# Nanobody substitutions against a DUF3768 domain protein

The target is a DUF3768 domain-containing protein from Alphaproteobacteria. Its binding site is a surface of β-strands and adjoining loops that mixes aromatic, aliphatic and charged side chains.

Target sequence: MSPRLTIAELNDNFRKAFAPGTVVATRGVMALPEKVRERIVRKVRSFDDFTPDNDPHGEHDFGMIRDPDAGNIFWKIDYYDLDCEMGSPDPSDAAVTRRVLTIMLASEY

Starting nanobody (VHH) sequence: QGQLVESGGGLVQPGGSLRLSCADAGDISRSFVLAWYRQAPGKERELVARIFQNGYKDYADFVKGRFTISRDNAKSTLYLQMNSLKPEDTAMYYCARKELSLLGELYTYWGQGTRVTVSA

In silico complex, binder last:
């Protein structure tokens, strides 16, 4: 079989394109000025600061960016089944996985 | 019955140290946030320290470098190393695991707590 994409590659593709999958911004993020939100979105899409310490499973599913106006911002990819009722049966198989990217303020947690 | 079980509390003199542990039957390496909270009698529960999935750590201001949060993914255990303890650190200490649901809602899973008493 041809090389299959890894979970990290699937997550990177989704994060960079915001597709296929659902992107959610929390209430705190949506309350930011539009230009600040746009800057945050660009930083999330271009994020590449993965290390063994901050990404020990190598999935590229979670990261933090810093914004001078909004402070620390987290983004997280979660894997659901296609009906979004429970976790994906196989996150490495895009055909059975619905990815959700959440962008949120660190201060909200 | 996903359970967080704290241990390591006890009676200690001012200036002493304790290490709290929180064992989780699940896989803590993928949890969005792991945290320690505390609650003194008559006060509201307050954040002490938290560690995010990427290892980023955050501490309440009152910690002032005295406490260190860490995790051991192989043992599925969260730790709080508490040094230079003061009488005002006396409280029930709780571990918490926070997860995001679909649409970004936060769900918090609490342990039962372990008591820390700092007195002469």
């Amino acid at each position: 079989m041809s090389p299959r994409l890894t979970i990290a590659e699937l997550n990177d593709n989704f994060r960079k394109a915001f597709a296929p999958g659902t992107v959610v911004a929390t209430r705190g993020v949506m309350a930011l000025p539009e230009k600040v939100r746009e800057r945050i979105v660009r930083k999330v899409r271009s994020f590449d600061d993965f290390t063994p310490d901050n990404d020990p499973h190598g999935e590229h599913d979670f990261g933090m960016i810093r914004d001078p106006d909004a402070g620390n911002i987290f983004w997280k990819i979660d894997y659901y089944d296609l009906d979004c009722e429970m976790g994906s049966p196989d996150p490495s198989d895009a055909a059975v996985t619905r990815r959700v990217l959440t962008i949120m303020l660190a201060s909200e947690y | 019955q996903g359970q967080l079980v704290e241990s390591g509390g006890g009676l200690v003199q001012p200036g002493g140290s304790l290490r709290l542990s929180c064992a989780d039957a699940g896989d803590i390496s993928r949890s969005f946030v792991l945290a320690w909270y505390r609650q003194a009698p008559g006060k509201e529960r307050e954040l002490v320290a938290r560690i995010f999935q990427n290892g980023y750590k955050d501490y309440a201001d009152f910690v002032k470098g005295r406490f260190t949060i860490s995790r051991d993914n192989a043992k599925s255990t969260l730790y709080l190393q508490m040094n230079s303890l003061k009488p005002e650190d006396t409280a029930m200490y709780y571990c918490a695991r926070k997860e995001l649901s679909l649409l970004g809602e936060l769900y918090t899973y609490w342990g039962q707590g372990t008591r820390v008493t700092v007195s002469a």

Numbering is sequential along each chain and follows no antibody scheme. Every structure and binding outcome here is a computed prediction, not a measurement. Each design is made from the template, the best binder so far, which is initially the starting nanobody. All substitutions are in the binder.

Design 1. Tyrosine 56 changes to arginine in CDR2, with leucine 102 to isoleucine and leucine 106 to phenylalanine in CDR3. Tyr56 touches target Met64 and hydrogen-bonds to target Asn72, Leu102 meets target Tyr80 and Cys84, and Leu106 rests on target Tyr109. Grafting these substitutions onto the template loosens its predicted grip. No reliable pose emerges, so contacts cannot explain the loss.

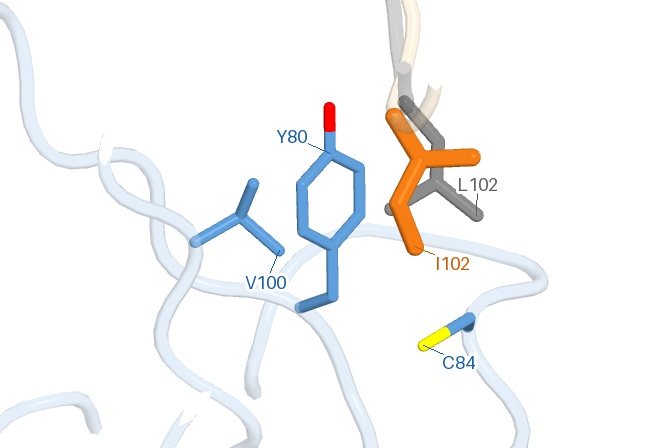
Leucine 102 to isoleucine, with the old side chain gray, the new one orange, and target Tyr80, Cys84 and Val100 blue. Dashes in these pictures mark polar contacts in a single prediction; the description keeps to bonds found in a majority of the models.

Design 2. Phenylalanine 52 changes to tyrosine, tyrosine 56 to glutamine and serine 101 to methionine. In CDR2, Phe52 lies against target Phe62 and Phe74, and Tyr56 against target Met64 and Asn72; in CDR3, Ser101 grazes target Tyr80. With these substitutions, the binder likely ranks far below the template. Its placement is uncertain, and no single substitution can be blamed.

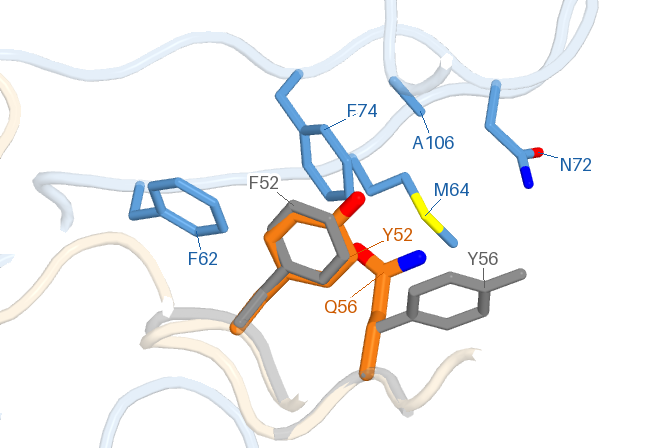
Phenylalanine 52 to tyrosine and tyrosine 56 to glutamine, overlaid on the template's pose near target Phe62, Met64, Asn72 and Phe74.

Design 3. Arginine 30 changes to serine, tyrosine 56 to tryptophan and serine 101 to valine. Arg30, in CDR1, hydrogen-bonds to target His57 and forms a salt bridge with target Glu59. Tyr56 meets target Met64 and Asn72, and Ser101 brushes target Tyr80. As long as all three are included, the binder is expected to outbind the template, which it replaces. Trp56 spans target Met64 and Phe74, and binder Phe32 also reaches that phenylalanine. Ser30 only skims target Lys76, Val101 still just brushes target Tyr80, and binder Leu102 loses its backbone hydrogen bond to that tyrosine. The broader indole ring may outweigh the lost polar contacts, although its effect is not isolated.

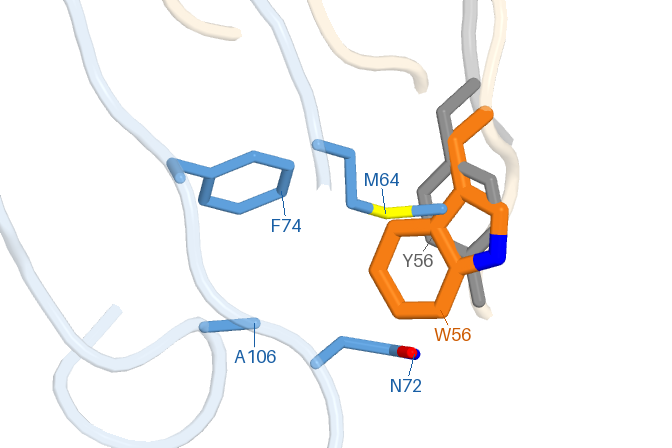
Tyrosine 56 to tryptophan, with target Met64, Asn72, Phe74 and Ala106.

Design 4. Glutamine 53 changes to arginine in CDR2. Gln53 hydrogen-bonds to target Asp61 and Lys76 and leans on target Phe62. As a result of this substitution, predicted affinity is lost. Arg53 forms a salt bridge with target Asp61 but brings its positive charge close to target Lys76. Repulsion plausibly outweighs the new pairing, whereas a neutral amide can sit beside either charge.

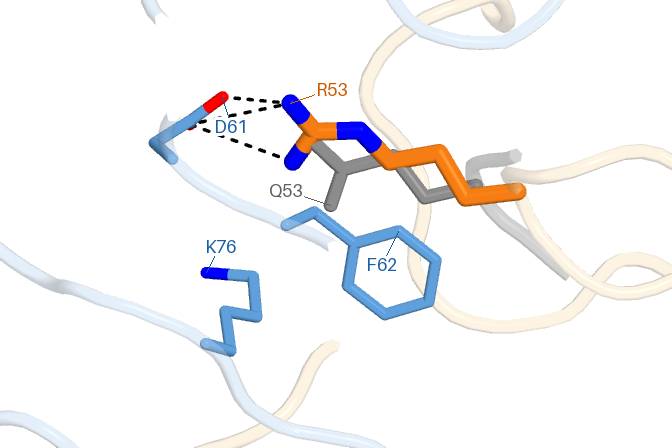
Glutamine 53 to arginine, with target Asp61, Phe62 and Lys76.

Design 5. Phenylalanine 52 changes to asparagine and leucine 102 to arginine. In this template, Phe52 contacts target Phe74, and Leu102 contacts target Tyr80 and Val100. For this pair, the predicted outcome is a large loss of affinity. There is no dependable pose, but polar side chains are probably a poor match for these largely nonpolar surfaces.

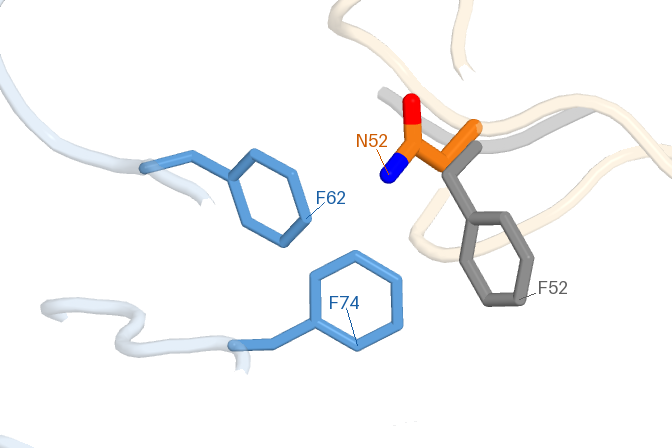
Phenylalanine 52 to asparagine, overlaid on the template's pose near target Phe62 and Phe74.

Design 6. Serine 30, which only skims target Lys76, changes back to arginine. What this substitution does is boost predicted binding, and the design becomes the template. Arg30 again lies against target His57, hydrogen-bonds to it and pairs with target Glu59, apparently supplying reach and charge that serine lacks. The gain in design 3 therefore probably arises despite the serine.

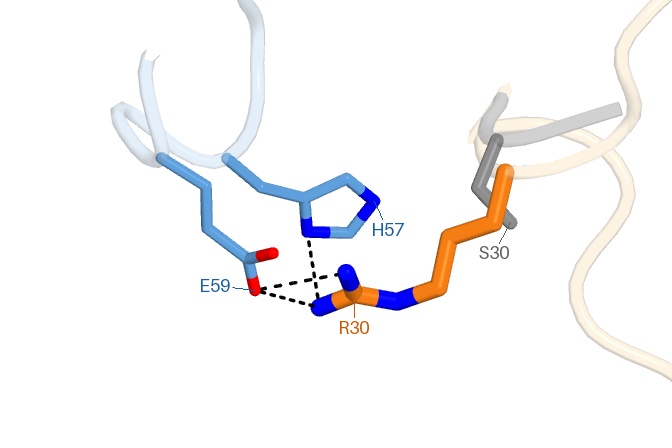
Serine 30 to arginine, with target His57 and Glu59.

Design 7. Aspartate 27, a CDR1 residue in marginal contact with target His57, changes to glutamine. Grafting this substitution onto the template leaves its predicted grip about the same, and the template is retained. Gln27 has no persistent target contact, which suggests that the position contributes little.

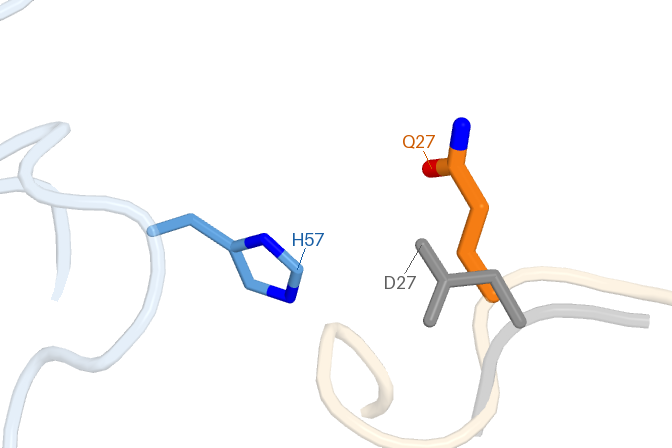
Aspartate 27 to glutamine, with target His57.

Design 8. Leucine 106, which rests on target Tyr109, changes to isoleucine. With this substitution, the binder likely ranks alongside the template, which stays in place. Ile106 keeps the contact, although binder Phe32 loses touch with target Phe74. Either aliphatic shape seems adequate against the tyrosine.

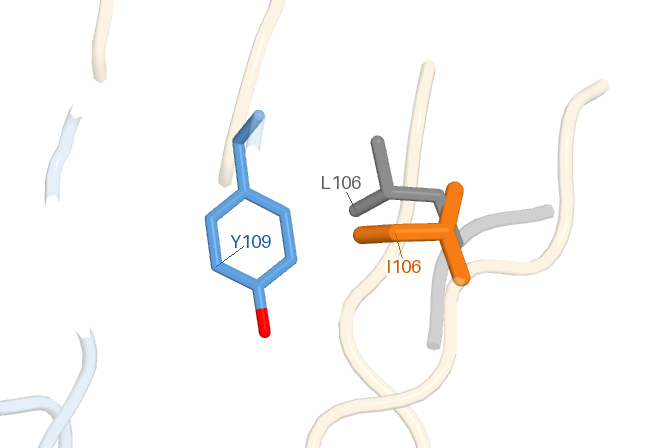
Leucine 106 to isoleucine, with target Tyr109.

Design 9. Phenylalanine 32 changes to valine in CDR1. Phe32 nestles among target Phe62, Phe74, Lys76, Met104 and Tyr109. As long as the valine is included, the binder is expected to underperform the template by a wide margin. Val32 reaches only target Lys76. Binder Arg30 loses its hydrogen bond to target His57, and binder Leu100 and Leu102 lose some packing. The ring apparently fills the centre of the site and steadies the surrounding loops.

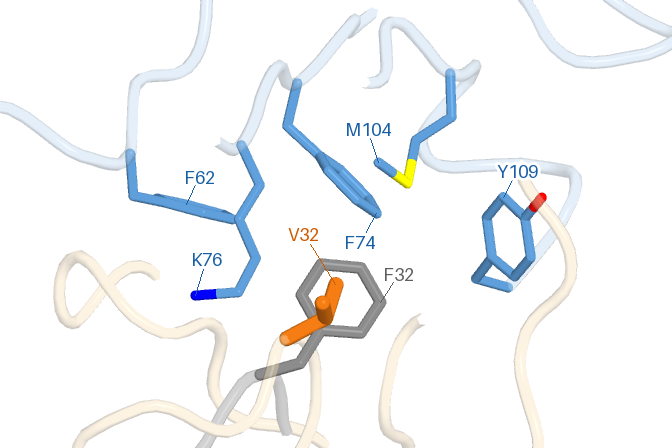
Phenylalanine 32 to valine, with target Phe62, Phe74, Lys76, Met104 and Tyr109.

Design 10. Asparagine 54 changes to methionine in CDR2. The binder's asparagine touches target Phe62 and the target's own Asn54. As a result of this substitution, computed affinity falls. Met54 keeps these contacts and adds target Met64, so the contacts alone do not explain the loss. A compact polar residue may suit this loop region better.

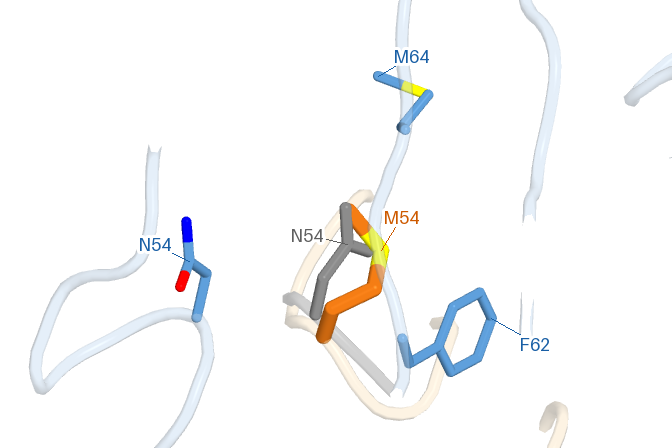
Binder asparagine 54 to methionine, with target Asn54, Phe62 and Met64.

Design 11. Serine 29 changes to glutamine, glutamine 53 to asparagine and leucine 102 to isoleucine. Ser29, in CDR1, hydrogen-bonds to target His57, and Gln53 to target Asp61, while Leu102 lies against target Tyr80 and Val100. For this combination, the predicted outcome is a steep drop in affinity. No trustworthy pose is obtained. Altered side-chain lengths could disrupt the hydrogen bonds, but the cause is unresolved.

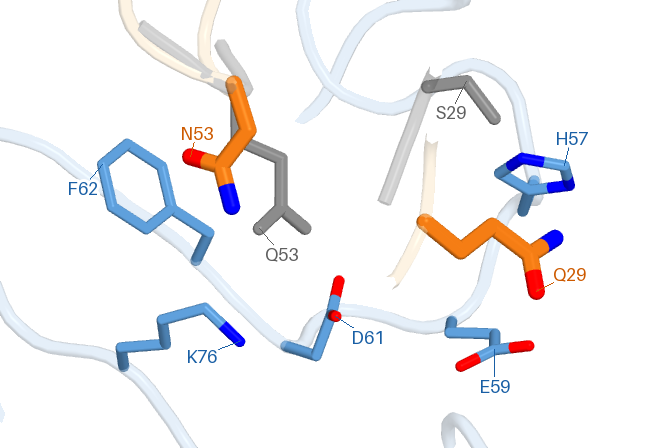
Glutamine 53 to asparagine and serine 29 to glutamine, overlaid on the template's pose near target His57, Glu59, Asp61, Phe62 and Lys76.

Design 12. Valine 101, which brushes target Tyr80, changes to threonine. What this substitution does is reduce predicted binding. Thr101 makes the same glancing contact, leaving the result unexplained at the interface. Because the two side chains have similar shapes, the position may prefer a methyl group to a hydroxyl.

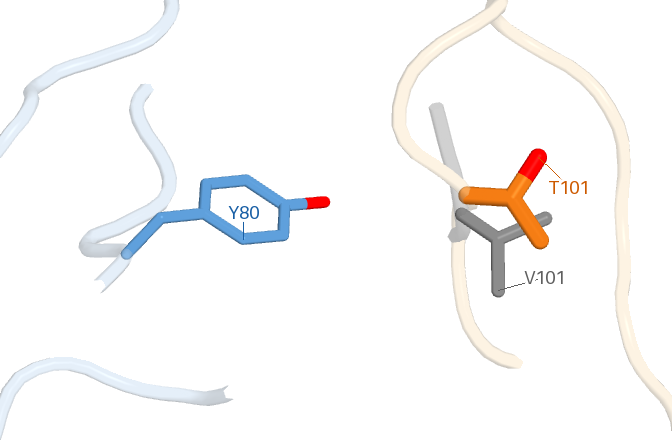
Valine 101 to threonine, with target Tyr80.

Design 13. Arginine 50 changes to histidine in CDR2, and leucine 103 to phenylalanine in CDR3. Arg50 hydrogen-bonds to the backbone of target Tyr109, and Leu103 scarcely reaches target Val24 and Thr26. Grafting the pair onto the template improves its predicted grip, and both are carried forward. Phe103 settles against target Val24. His50 only grazes target Tyr109, which binder Phe52 now contacts. Added nonpolar packing may more than repay the lost hydrogen bond, but neither substitution is tested alone.

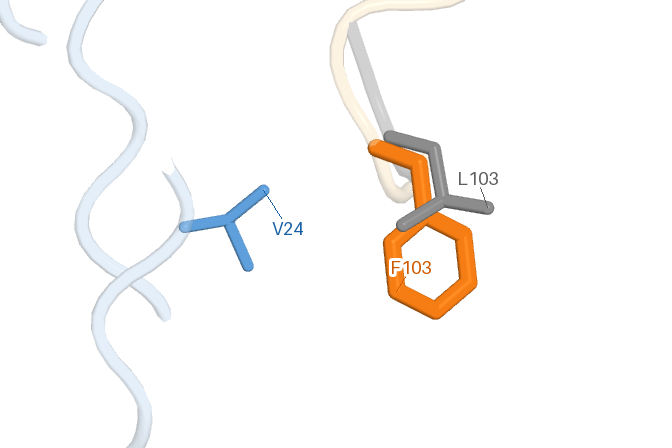
Leucine 103 to phenylalanine, with target Val24.

Design 14. Histidine 50 changes to tyrosine, asparagine 54 to arginine and phenylalanine 103 to methionine. His50 grazes target Tyr109, binder Asn54 meets target Asn54 and Phe62, and Phe103 covers target Val24. With these substitutions, the binder likely ranks far below the template. It cannot be placed with confidence, so crowding at positions 50 and 54 and loss of the ring at 103 remain only possible explanations.

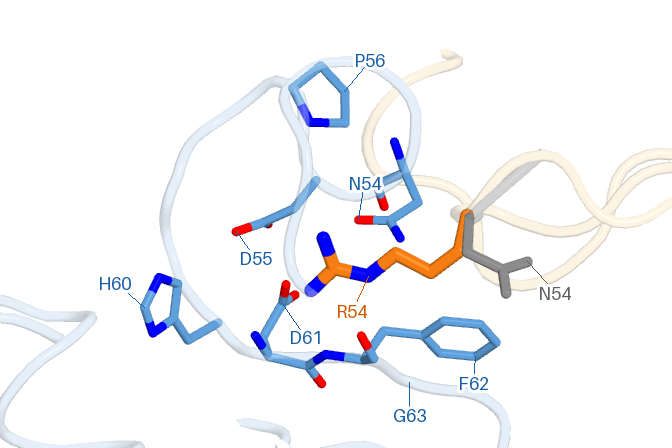
Binder asparagine 54 to arginine, overlaid on the template's pose near target Asn54, Pro56, Asp61 and Phe62.

Design 15. Glutamine 53 changes to arginine, tryptophan 56 to valine and leucine 100 to proline. Gln53 contacts target Asp61 and Phe62, and Trp56 spans target Met64 and Phe74. Leu100, in CDR3, sits against target Lys76, Thr102 and Met104. As long as these substitutions are included, the binder is expected to fall far short of the template. Arg53 again pairs with target Asp61 close to the like charge of target Lys76, and Val56 misses target Phe74. Pro100 keeps the leucine's partners, but binder Phe52 and Asn54 both leave target Phe62. Repulsion, reduced packing and a constrained backbone could all contribute.

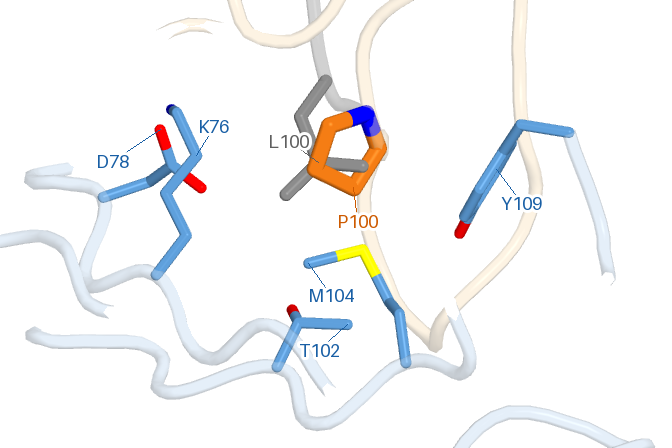
Leucine 100 to proline, with target Lys76, Asp78, Thr102, Met104 and Tyr109.

Design 16. Arginine 30 changes to tyrosine and phenylalanine 52 to methionine. Arg30 engages target His57 and Glu59, and Phe52 touches target Phe62, Phe74 and Tyr109. As a result of the pair, much predicted affinity is lost. The pose is uncertain, although removing both a positive charge and the ring at 52 is a plausible cause.

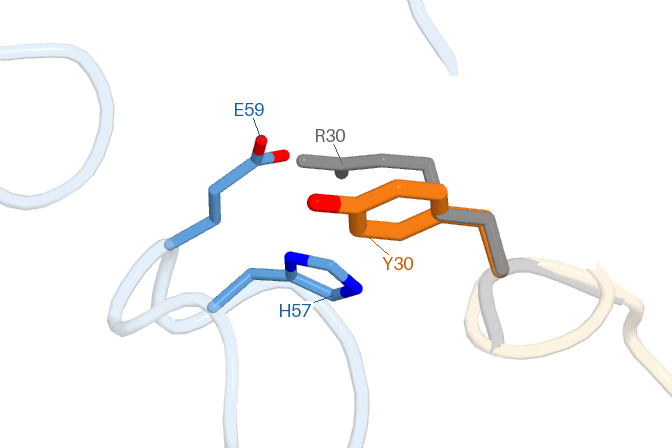
Arginine 30 to tyrosine, overlaid on the template's pose near target His57 and Glu59.

Design 17. Phenylalanine 52, set among target Phe62, Phe74 and Tyr109, changes to isoleucine. For this substitution, the predicted outcome is a large loss of affinity. Ile52 still touches the target phenylalanines but misses the tyrosine, while binder Gln53 gains a hydrogen bond to target Lys76. A smaller, branched side chain probably cannot reproduce the fit of a flat ring in this aromatic cluster.

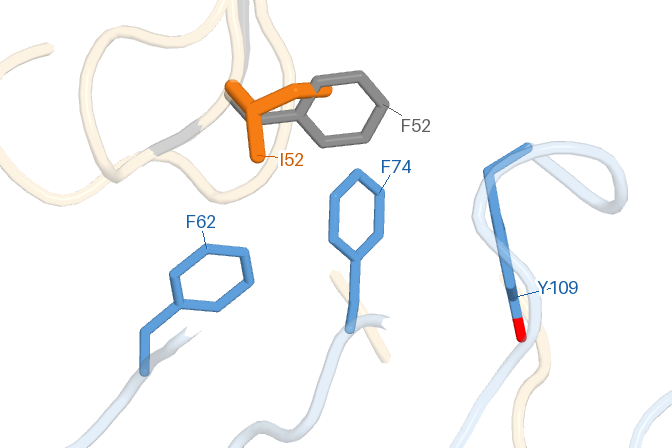
Phenylalanine 52 to isoleucine, with target Phe62, Phe74 and Tyr109.

Design 18. Leucine 100 changes to isoleucine and phenylalanine 103 to leucine. Leu100 contacts target Lys76, Thr102 and Met104, and Phe103 covers target Val24. What the pair does is reduce modelled binding. Ile100 loses target Thr102, and Leu103 hardly reaches target Val24. Binder Gly104 loses its backbone hydrogen bond to target Tyr109, although binder Gln53 gains a hydrogen bond to target Lys76. A looser CDR3 fit is the likely reason, and either substitution could be responsible.

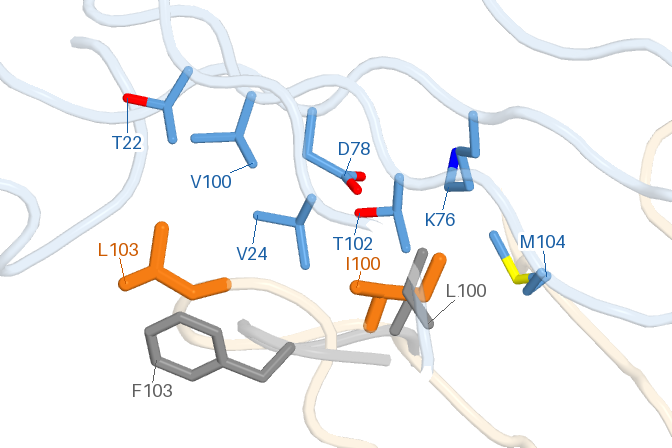
Leucine 100 to isoleucine and phenylalanine 103 to leucine, with target Val24, Lys76, Thr102 and Met104.

The best binder overall is design 13. Relative to the start, it carries arginine 50 to histidine, tyrosine 56 to tryptophan, serine 101 to valine and leucine 103 to phenylalanine. It is predicted to bind far better than the starting nanobody, and its interface is modelled with confidence.

Final sequence: QGQLVESGGGLVQPGGSLRLSCADAGDISRSFVLAWYRQAPGKERELVAHIFQNGWKDYADFVKGRFTISRDNAKSTLYLQMNSLKPEDTAMYYCARKELVLFGELYTYWGQGTRVTVSA

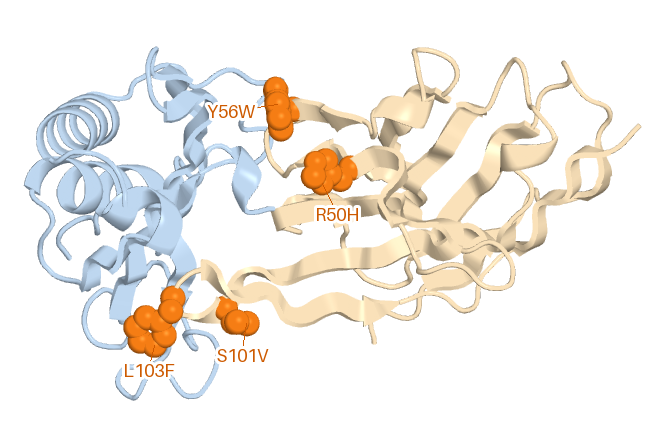
The whole final complex, with the target pale blue, the binder pale orange and the side chains that differ from the start as orange spheres.

The predictions favor a binder with an aromatic centre facing target Phe62, Phe74 and Tyr109. The clearest evidence is for binder Phe32 and Phe52, where a smaller aliphatic residue at either position causes a large predicted loss. Around them, the favored design places Trp56 on target Met64 and Phe74, Leu100 on target Lys76, Thr102 and Met104, Leu102 on target Tyr80 and Val100, and Phe103 on target Val24. These residues, like binder His50, are tested only in combinations. Valine is preferred to threonine at binder position 101, while position 106 accepts leucine or isoleucine.

At the polar edge, the predictions favor binder Arg30 against target His57 and Glu59, with binder Ser29 alongside, and neutral amides at binder positions 53 and 54. They argue against a positive charge at 53 beside target Lys76, against methionine at 54 despite its added contact, and above all against giving up the rings at 32 and 52.